Scientist: How does a small protein grip an exposed strand edge, where backbone groups need hydrogen bonds and greasy side chains lie among charged ones? The target is a multi-ubiquitin domain-containing protein from Actinomycetes, possibly a single domain of it.

Target sequence: MELEMSDTGRTEHTVQITIDGRPFQVEPGHHLTAAVLLELAGLDPSGYDLAEIRGQGEIVKFEDAEIVTVRPRKKFVSIRQVAPVA

Starting minibinder, 67 residues: PLSEEDRNIIRQILEKFRREGRSLRVEYRDRDGDRSRFTFRDMDEATLYQAAQAVLRLMARERAAAQ

Predicted structure:
């Protein structure tokens, strides 16, 4: 009964999250960075930051290269970066 | 554009930031009377403004979808 050992313990491949209220099916793993999630939502990572709204209301902002752990129903928002004013 | 109610909430968030600094906990009541609570940490004022707008837009979208 150890079919999952050959897949490094993985059985299910995708979970549903939301970004700016839109649902996305994603495969958890170290390939999921904040930049990848922003691009999935159609946003340029050079102009946006990704943040998570935690269940207790904490807003957690990520750096572009930071790996994002996903679980079902995690909520994310995009935050527009503000260009420096001279 | 944000509603007048949402603009008032953002104004209150920014005023609280100016008094208390980088870490704030915000509680507000929406039109339906539901209370929402958010914590913003380690953000400068410009980033906080953008983050608050993003959160309020999401809340409005979720309320519309729940109907």
């Amino acid at each position: 009964m150890e079919l999952e050992m050959s897949d490094t313990g993985r059985t299910e491949h995708t979970v549903q999250i939301t970004i700016d209220g839109r649902p996305f099916q994603v495969e958890p793993g170290h390939h999921l960075t904040a930049a990848v999630l922003l691009e999935l939502a159609g946003l340029d990572p050079s102009g946006y930051d990704l943040a998570e709204i935690r269940g207790q209301g904490e807003i957690v902002k990520f750096e572009d290269a930071e790996i994002v752990t996903v679980r079902p129903r995690k909520k994310f928002v995009s935050i527009r970066q503000v260009a420096p004013v001279a | 554009p944000l509603s007048e109610e949402d603009r008032n909430i953002i104004r209150q968030i920014l005023e609280k930031f100016r008094r208390e600094g980088r870490s704030l906990r915000v509680e507000y009541r929406d039109r339906d009377g539901d209370r929402s609570r958010f914590t913003f940490r380690d953000m400068d004022e410009a980033t906080l403004y953008q983050a608050a707008q993003a959160v309020l837009r999401l809340m409005a979208r979720e309320r519309a979808a729940a109907q």

Colleague: Every structure and binding outcome here is computed rather than measured. In the starting model, the binder's second strand pairs with the target's edge, while its second helix lies across the neighbouring sheet.

Scientist: What does F38N do? The binder's Phe38, in the second strand, rests against target Gly57.

Colleague: Predicted binding is sharply reduced, and no reliable bound arrangement emerges. Asparagine is smaller, polar and less suited to strands, so it probably removes packing or support for the fold. Phe38 stays.

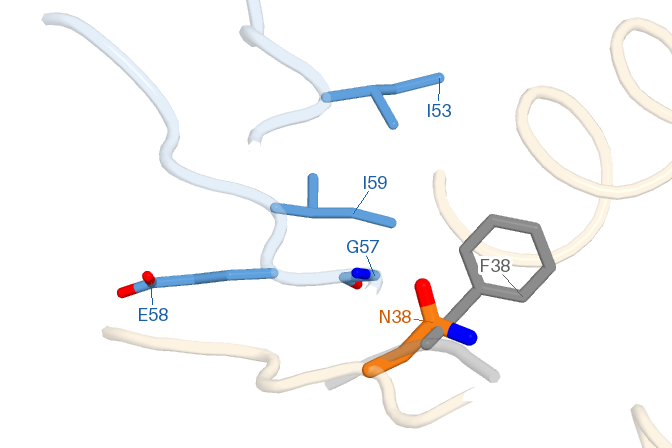
F38N beside target Ile53, Gly57, Glu58 and Ile59, with the old side chain gray, the new one orange and target residues blue. Each close-up shows one of several predicted models, with close polar atoms joined by dashes; the text follows the consensus of the predictions, so the two can differ.

Scientist: And F38T/M43Y/A54N? Besides Phe38, this changes the loop's Met43, touching target Ile59, and the second helix's Ala54, touching target Val77.

Colleague: This mutant greatly underperforms the start in silico. Its placement is too uncertain to read contacts. A polar asparagine may sit badly against valine, but any of the three mutations could be responsible.

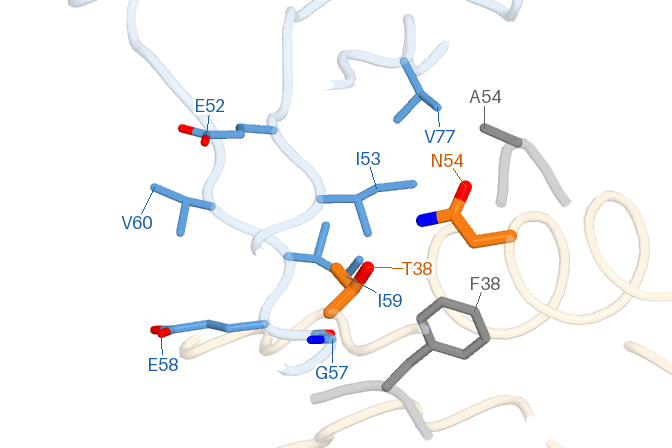
F38T/A54N laid onto the earlier pose, with target Glu52, Ile53, Gly57, Glu58, Ile59, Val60 and Val77.

Scientist: What about D32E, at a binder loop position with no lasting target contact?

Colleague: Predicted binding is essentially unchanged. Glutamate keeps the charge, adds a methylene and likewise finds no partner, which probably explains the indifference. The start remains the best design so far.

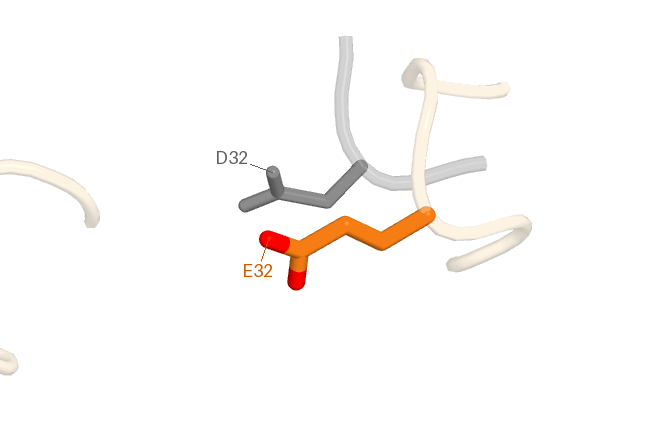
D32E, with no target residue near enough to draw.

Scientist: How does R11L/F38L/L58E/M59R fare? Phe38 meets target Gly57, and the second helix's Leu58 meets target Asp20 and Val77. Neighbouring Met59 and the first helix's Arg11 have no consistent contacts.

Colleague: Predicted binding is improved, and all four mutations carry forward. Binder Glu58 hydrogen-bonds to the target's Gly21 backbone and lies against its Ile53 and Val77, while binder Arg61 gains packing against target Asp20. Leu38 grazes target Gly57 and Ile59, Arg59 grazes Gly57, and Leu11 stays out of contact. The new hydrogen bond may help, though no mutation is isolated. Leucine may preserve a hydrophobic role at 38 that asparagine cannot.

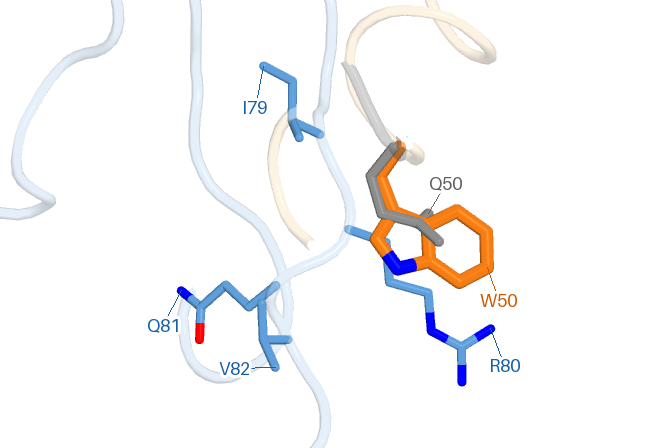
Q50W with target Ile79, Arg80, Gln81 and Val82.

Scientist: Staying with the original start for a moment, what about F38Y/R41K/Q50W/R61N, which precedes that mutant? There Phe38 touches target Gly57, strand residue Arg41 forms a salt bridge with target Glu58, helical Gln50 touches target Arg80 and Val82, and Arg61 hydrogen-bonds to the target's Asp20 backbone.

Colleague: It falls far below the start in silico, without a dependable pose, and none of it is kept. Tryptophan may crowd its site, or the arginine replacements may weaken polar contacts. The best design so far is therefore R11L/F38L/L58E/M59R.

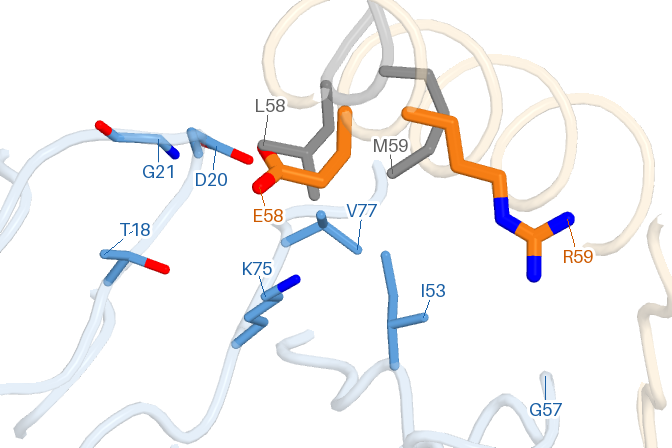
L58E/M59R with target Thr18, Asp20, Gly21, Ile53, Gly57, Lys75 and Val77.

Scientist: Then what does E58A do? It removes the binder glutamate that contacts target Gly21, Ile53 and Val77.

Colleague: It outperforms that design in silico and is kept. Ala58 nestles against target Asp20. Binder Arg61 shifts its packing from target Asp20 to Gly21 and Arg22, and binder Glu62 reaches Gly21. Binder Thr47 and Val55 lose contact with target Lys61 and Ile59, respectively. The glutamate's hydrogen bond is evidently dispensable. A small neutral residue may let the helix settle while avoiding repulsion from target Asp20.

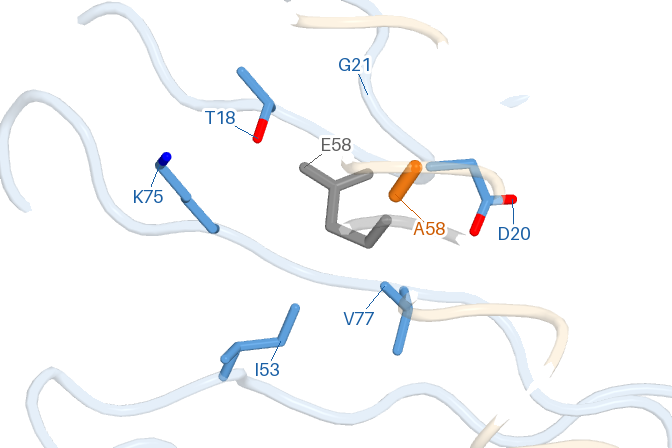
E58A with target Thr18, Asp20, Gly21, Ile53, Lys75 and Val77.

Scientist: Consider T39H/F40I/Q50F/E62Q. Thr39 pairs its backbone with target Gly57 and Ile59, and Phe40 leans on Ile59. Gln50 meets target Arg80 and Val82, while Glu62 hydrogen-bonds to target Thr18 and forms a salt bridge with Lys75.

Colleague: Predicted binding is greatly reduced, leaving no trustworthy complex. Neutralizing Glu62 would remove its salt bridge, and the strand mutations might disturb pairing, but their effects cannot be separated.

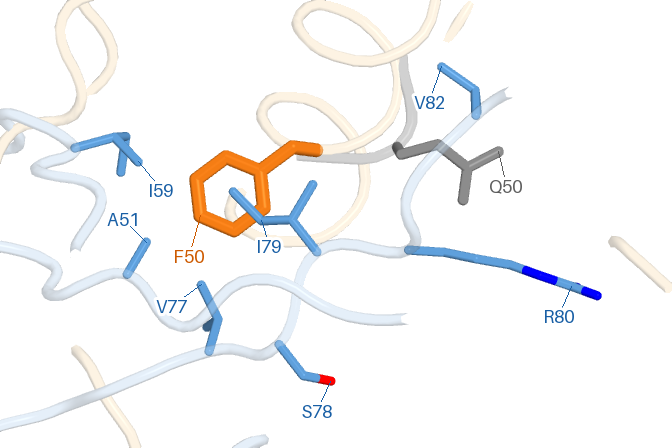
Q50F laid onto the earlier pose, with target Ala51, Ile59, Val77, Ser78, Ile79, Arg80 and Val82.

Scientist: And R37T/V55I/R61N? Strand residue Arg37 brushes target Gln56 and Gly57, helical Val55 contacts target Ile53 and Val77, and Arg61 engages target Asp20, Gly21 and Arg22.

Colleague: This mutant underperforms in silico and is dropped. Thr37 keeps the glancing contacts, and Ile55 adds target Ile59. Asn61 retains the backbone hydrogen bond but loses target Arg22. Arginine's reach may matter, or the larger Ile55 may fit less comfortably.

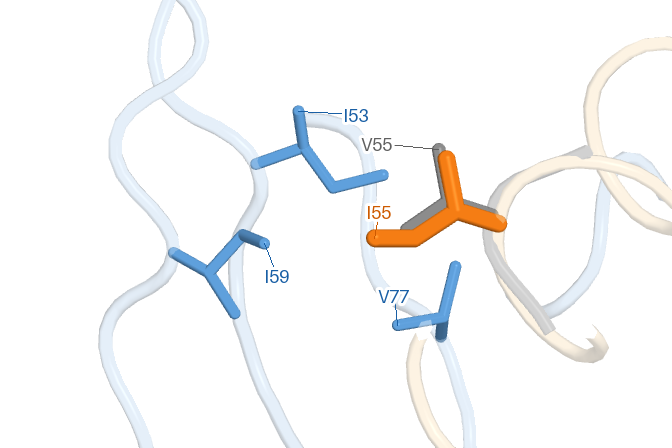
V55I with target Ile53, Ile59 and Val77.

Scientist: What happens with L38E/V55F/R61I/E62R? Leu38 skims target Gly57 and Ile59, Val55 meets target Ile53 and Val77, Arg61 holds the target's Asp20 backbone, and Glu62 pairs with target Lys75.

Colleague: Predicted binding is much reduced, and the docking is uncertain. Arginine at 62 would face a like charge, while phenylalanine could overfill the space at 55. Both are plausible contributors, neither established.

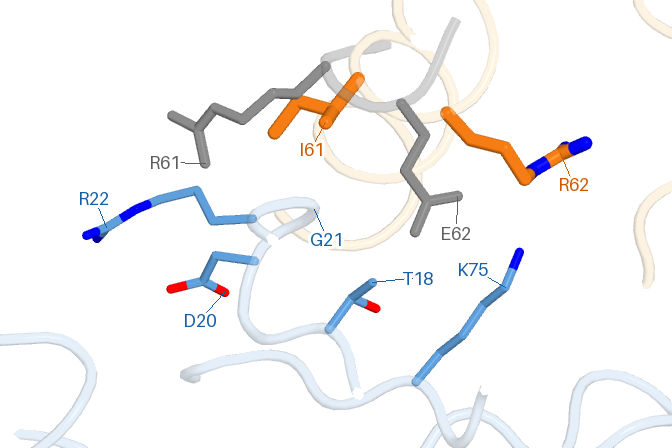
R61I/E62R laid onto the earlier pose, with target Thr18, Asp20, Gly21, Arg22 and Lys75.

Scientist: How about Q53M? The binder's Gln53 is in the second helix, without a regular target partner.

Colleague: The mutant performs about equally in silico, so Gln53 stays. Methionine makes no lasting contact either, suggesting that the added hydrophobic surface has nothing to cover.

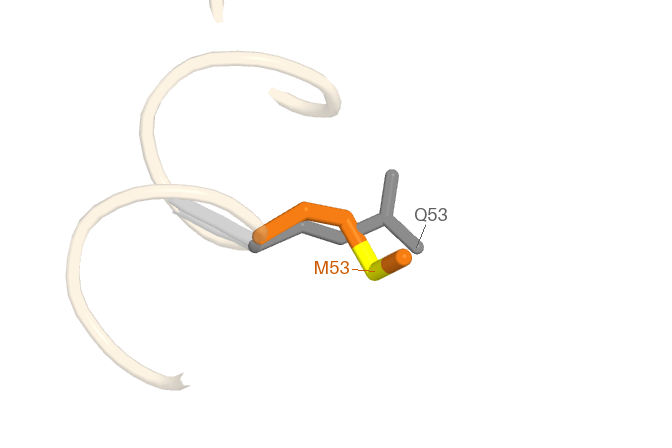
Q53M, with no target residue close enough to show.

Scientist: R31E reverses a charge in a binder loop that doesn't engage the target. What follows?

Colleague: Predicted binding is effectively unchanged, and Arg31 is retained. Glu31 also remains unengaged, probably too distant for its charge to matter.

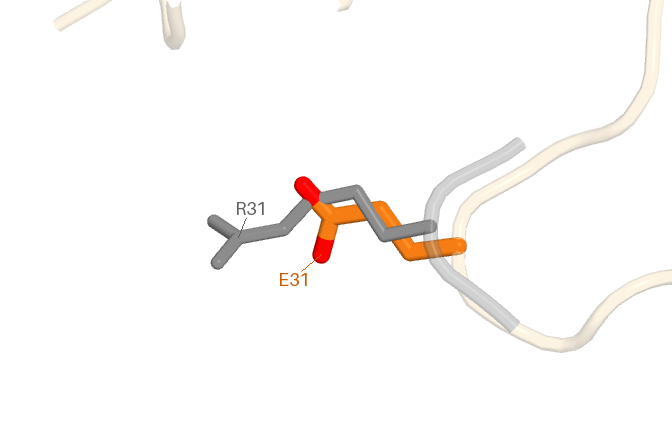
R31E, with no target residue within drawing range.

Scientist: And A46D? Ala46, early in the second helix, touches target Val82.

Colleague: It comes out about level in silico and isn't adopted. Aspartate keeps the same contact, perhaps because this peripheral position lets its charge stay in water.

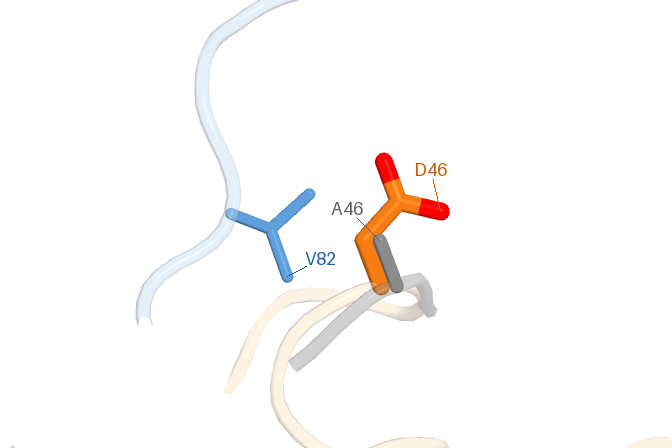
A46D beside target Val82.

Scientist: What of M43Y/Q50K/R59Y/R61L? Met43 now contacts target Ile59 and Lys61, and Gln50 target Arg80 and Val82. Arg59 brushes target Ile53, and Arg61 bonds to the target's Asp20 backbone.

Colleague: It underperforms by a wide margin in silico, with no credible placement. Leucine's side chain cannot donate that hydrogen bond, and Lys50 might repel target Arg80, though the tyrosines could also contribute.

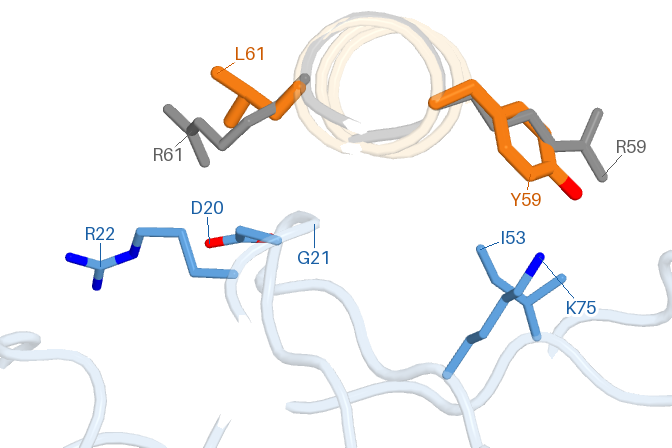
R61L/R59Y with target Asp20, Gly21, Arg22, Ile53 and Lys75.

Scientist: How does R37E/L38V/A51I/R59V compare? Helical Ala51 sits against target Ile79. Arg37 and Leu38 lightly touch the target around Gly57, and Arg59 skims its Ile53.

Colleague: Predicted binding is strongly reduced, and new contacts cannot be assigned. Isoleucine may be too bulky where alanine fits, but the accompanying mutations leave that unproven.

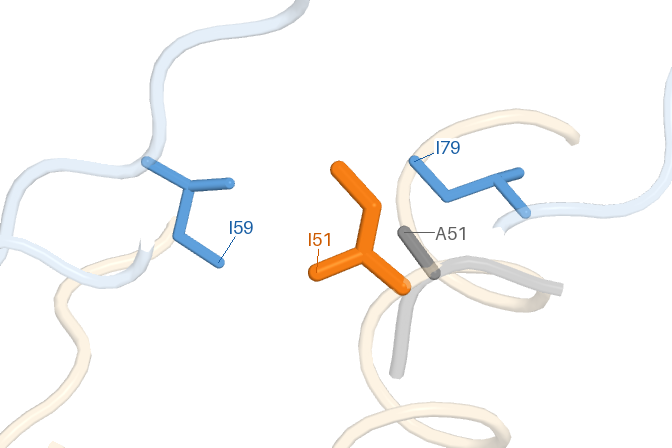
A51I with target Ile59 and Ile79.

Scientist: What about L24I/S36Q/L48V? These lie in the binder's first strand, second strand and second helix, none in sustained contact with the target.

Colleague: Predicted binding is improved, and all three are kept. The new residues make no lasting target contacts either, but binder Arg37 gains a hydrogen bond to target Gln56. Internal repacking might reposition the strand, though the mutated residues' contacts don't explain the gain.

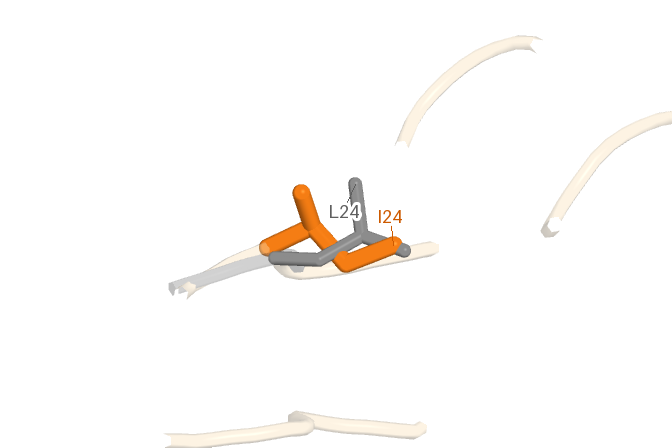
L24I, with no target residue near enough to appear.

Scientist: And L38Y/A54L/R61I? Leu38 grazes target Gly57 and Ile59, and Ala54 meets target Val77. Arg61 bonds to the target's Asp20 backbone but sits near its similarly charged Arg22.

Colleague: The mutant underperforms heavily in silico, with no reliable pose. Any relief of repulsion seems outweighed, perhaps by the lost hydrogen bond or extra bulk at 38 and 54.

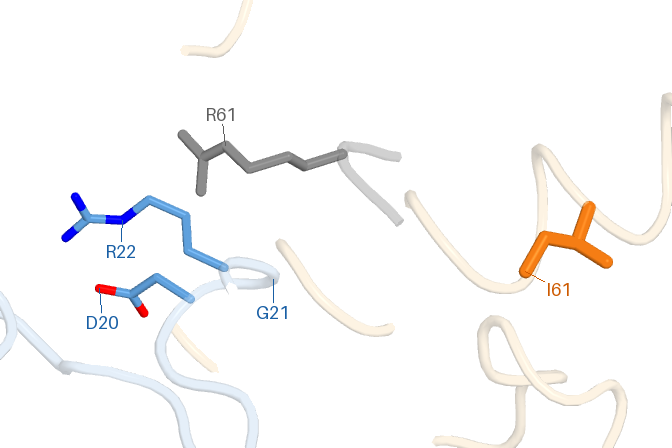
R61I laid onto the earlier pose, with target Asp20, Gly21 and Arg22.

Scientist: Which design is best overall?

Colleague: The one carrying R11L/L24I/S36Q/F38L/L48V/L58A/M59R. Its predicted binding is greatly improved over the start, and its interface is modelled with confidence.

Final sequence: PLSEEDRNIILQILEKFRREGRSIRVEYRDRDGDRQRLTFRDMDEATVYQAAQAVLRARARERAAAQ

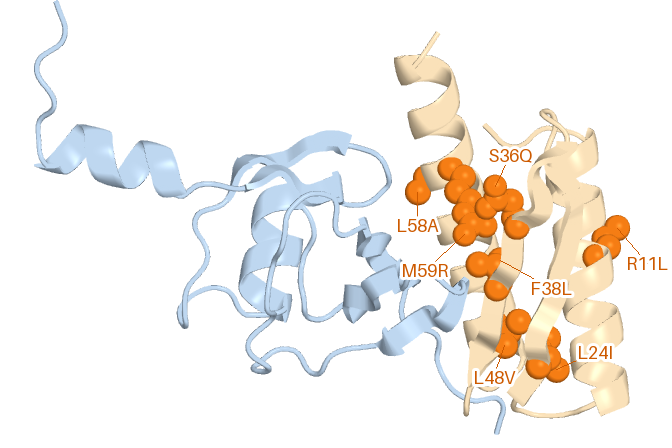
The whole final complex, with the target pale blue, the binder pale orange and side chains differing from the start as orange spheres.

Scientist: So what does this target want from a binder?

Colleague: The predictions favor a paired strand beside a closely fitted helix. Binder Thr39 supplies backbone hydrogen bonds to target Gly57 and Ile59, and hydrophobic Phe40 and Met43 cover that isoleucine. Binder Arg37 and Arg41 reach target Gln56 and Glu58. Leucine or phenylalanine is accommodated at binder position 38, where asparagine is strongly disfavored.

On the helix, small Ala51, Ala54 and Val55 fit the target's Ile53, Val77 and Ile79 patch, and Gln50 meets its Arg80 and Val82. Alanine is favored over glutamate at binder position 58. Arg61 donates to the target's Asp20 backbone, and acidic Glu62 engages its Thr18 and Lys75.

The predictions argue against enlarging that helix face or replacing Arg61 or Glu62, although those warnings come only from combined mutations. The single changes at binder positions 31, 32, 46 and 53 offer no predicted gain.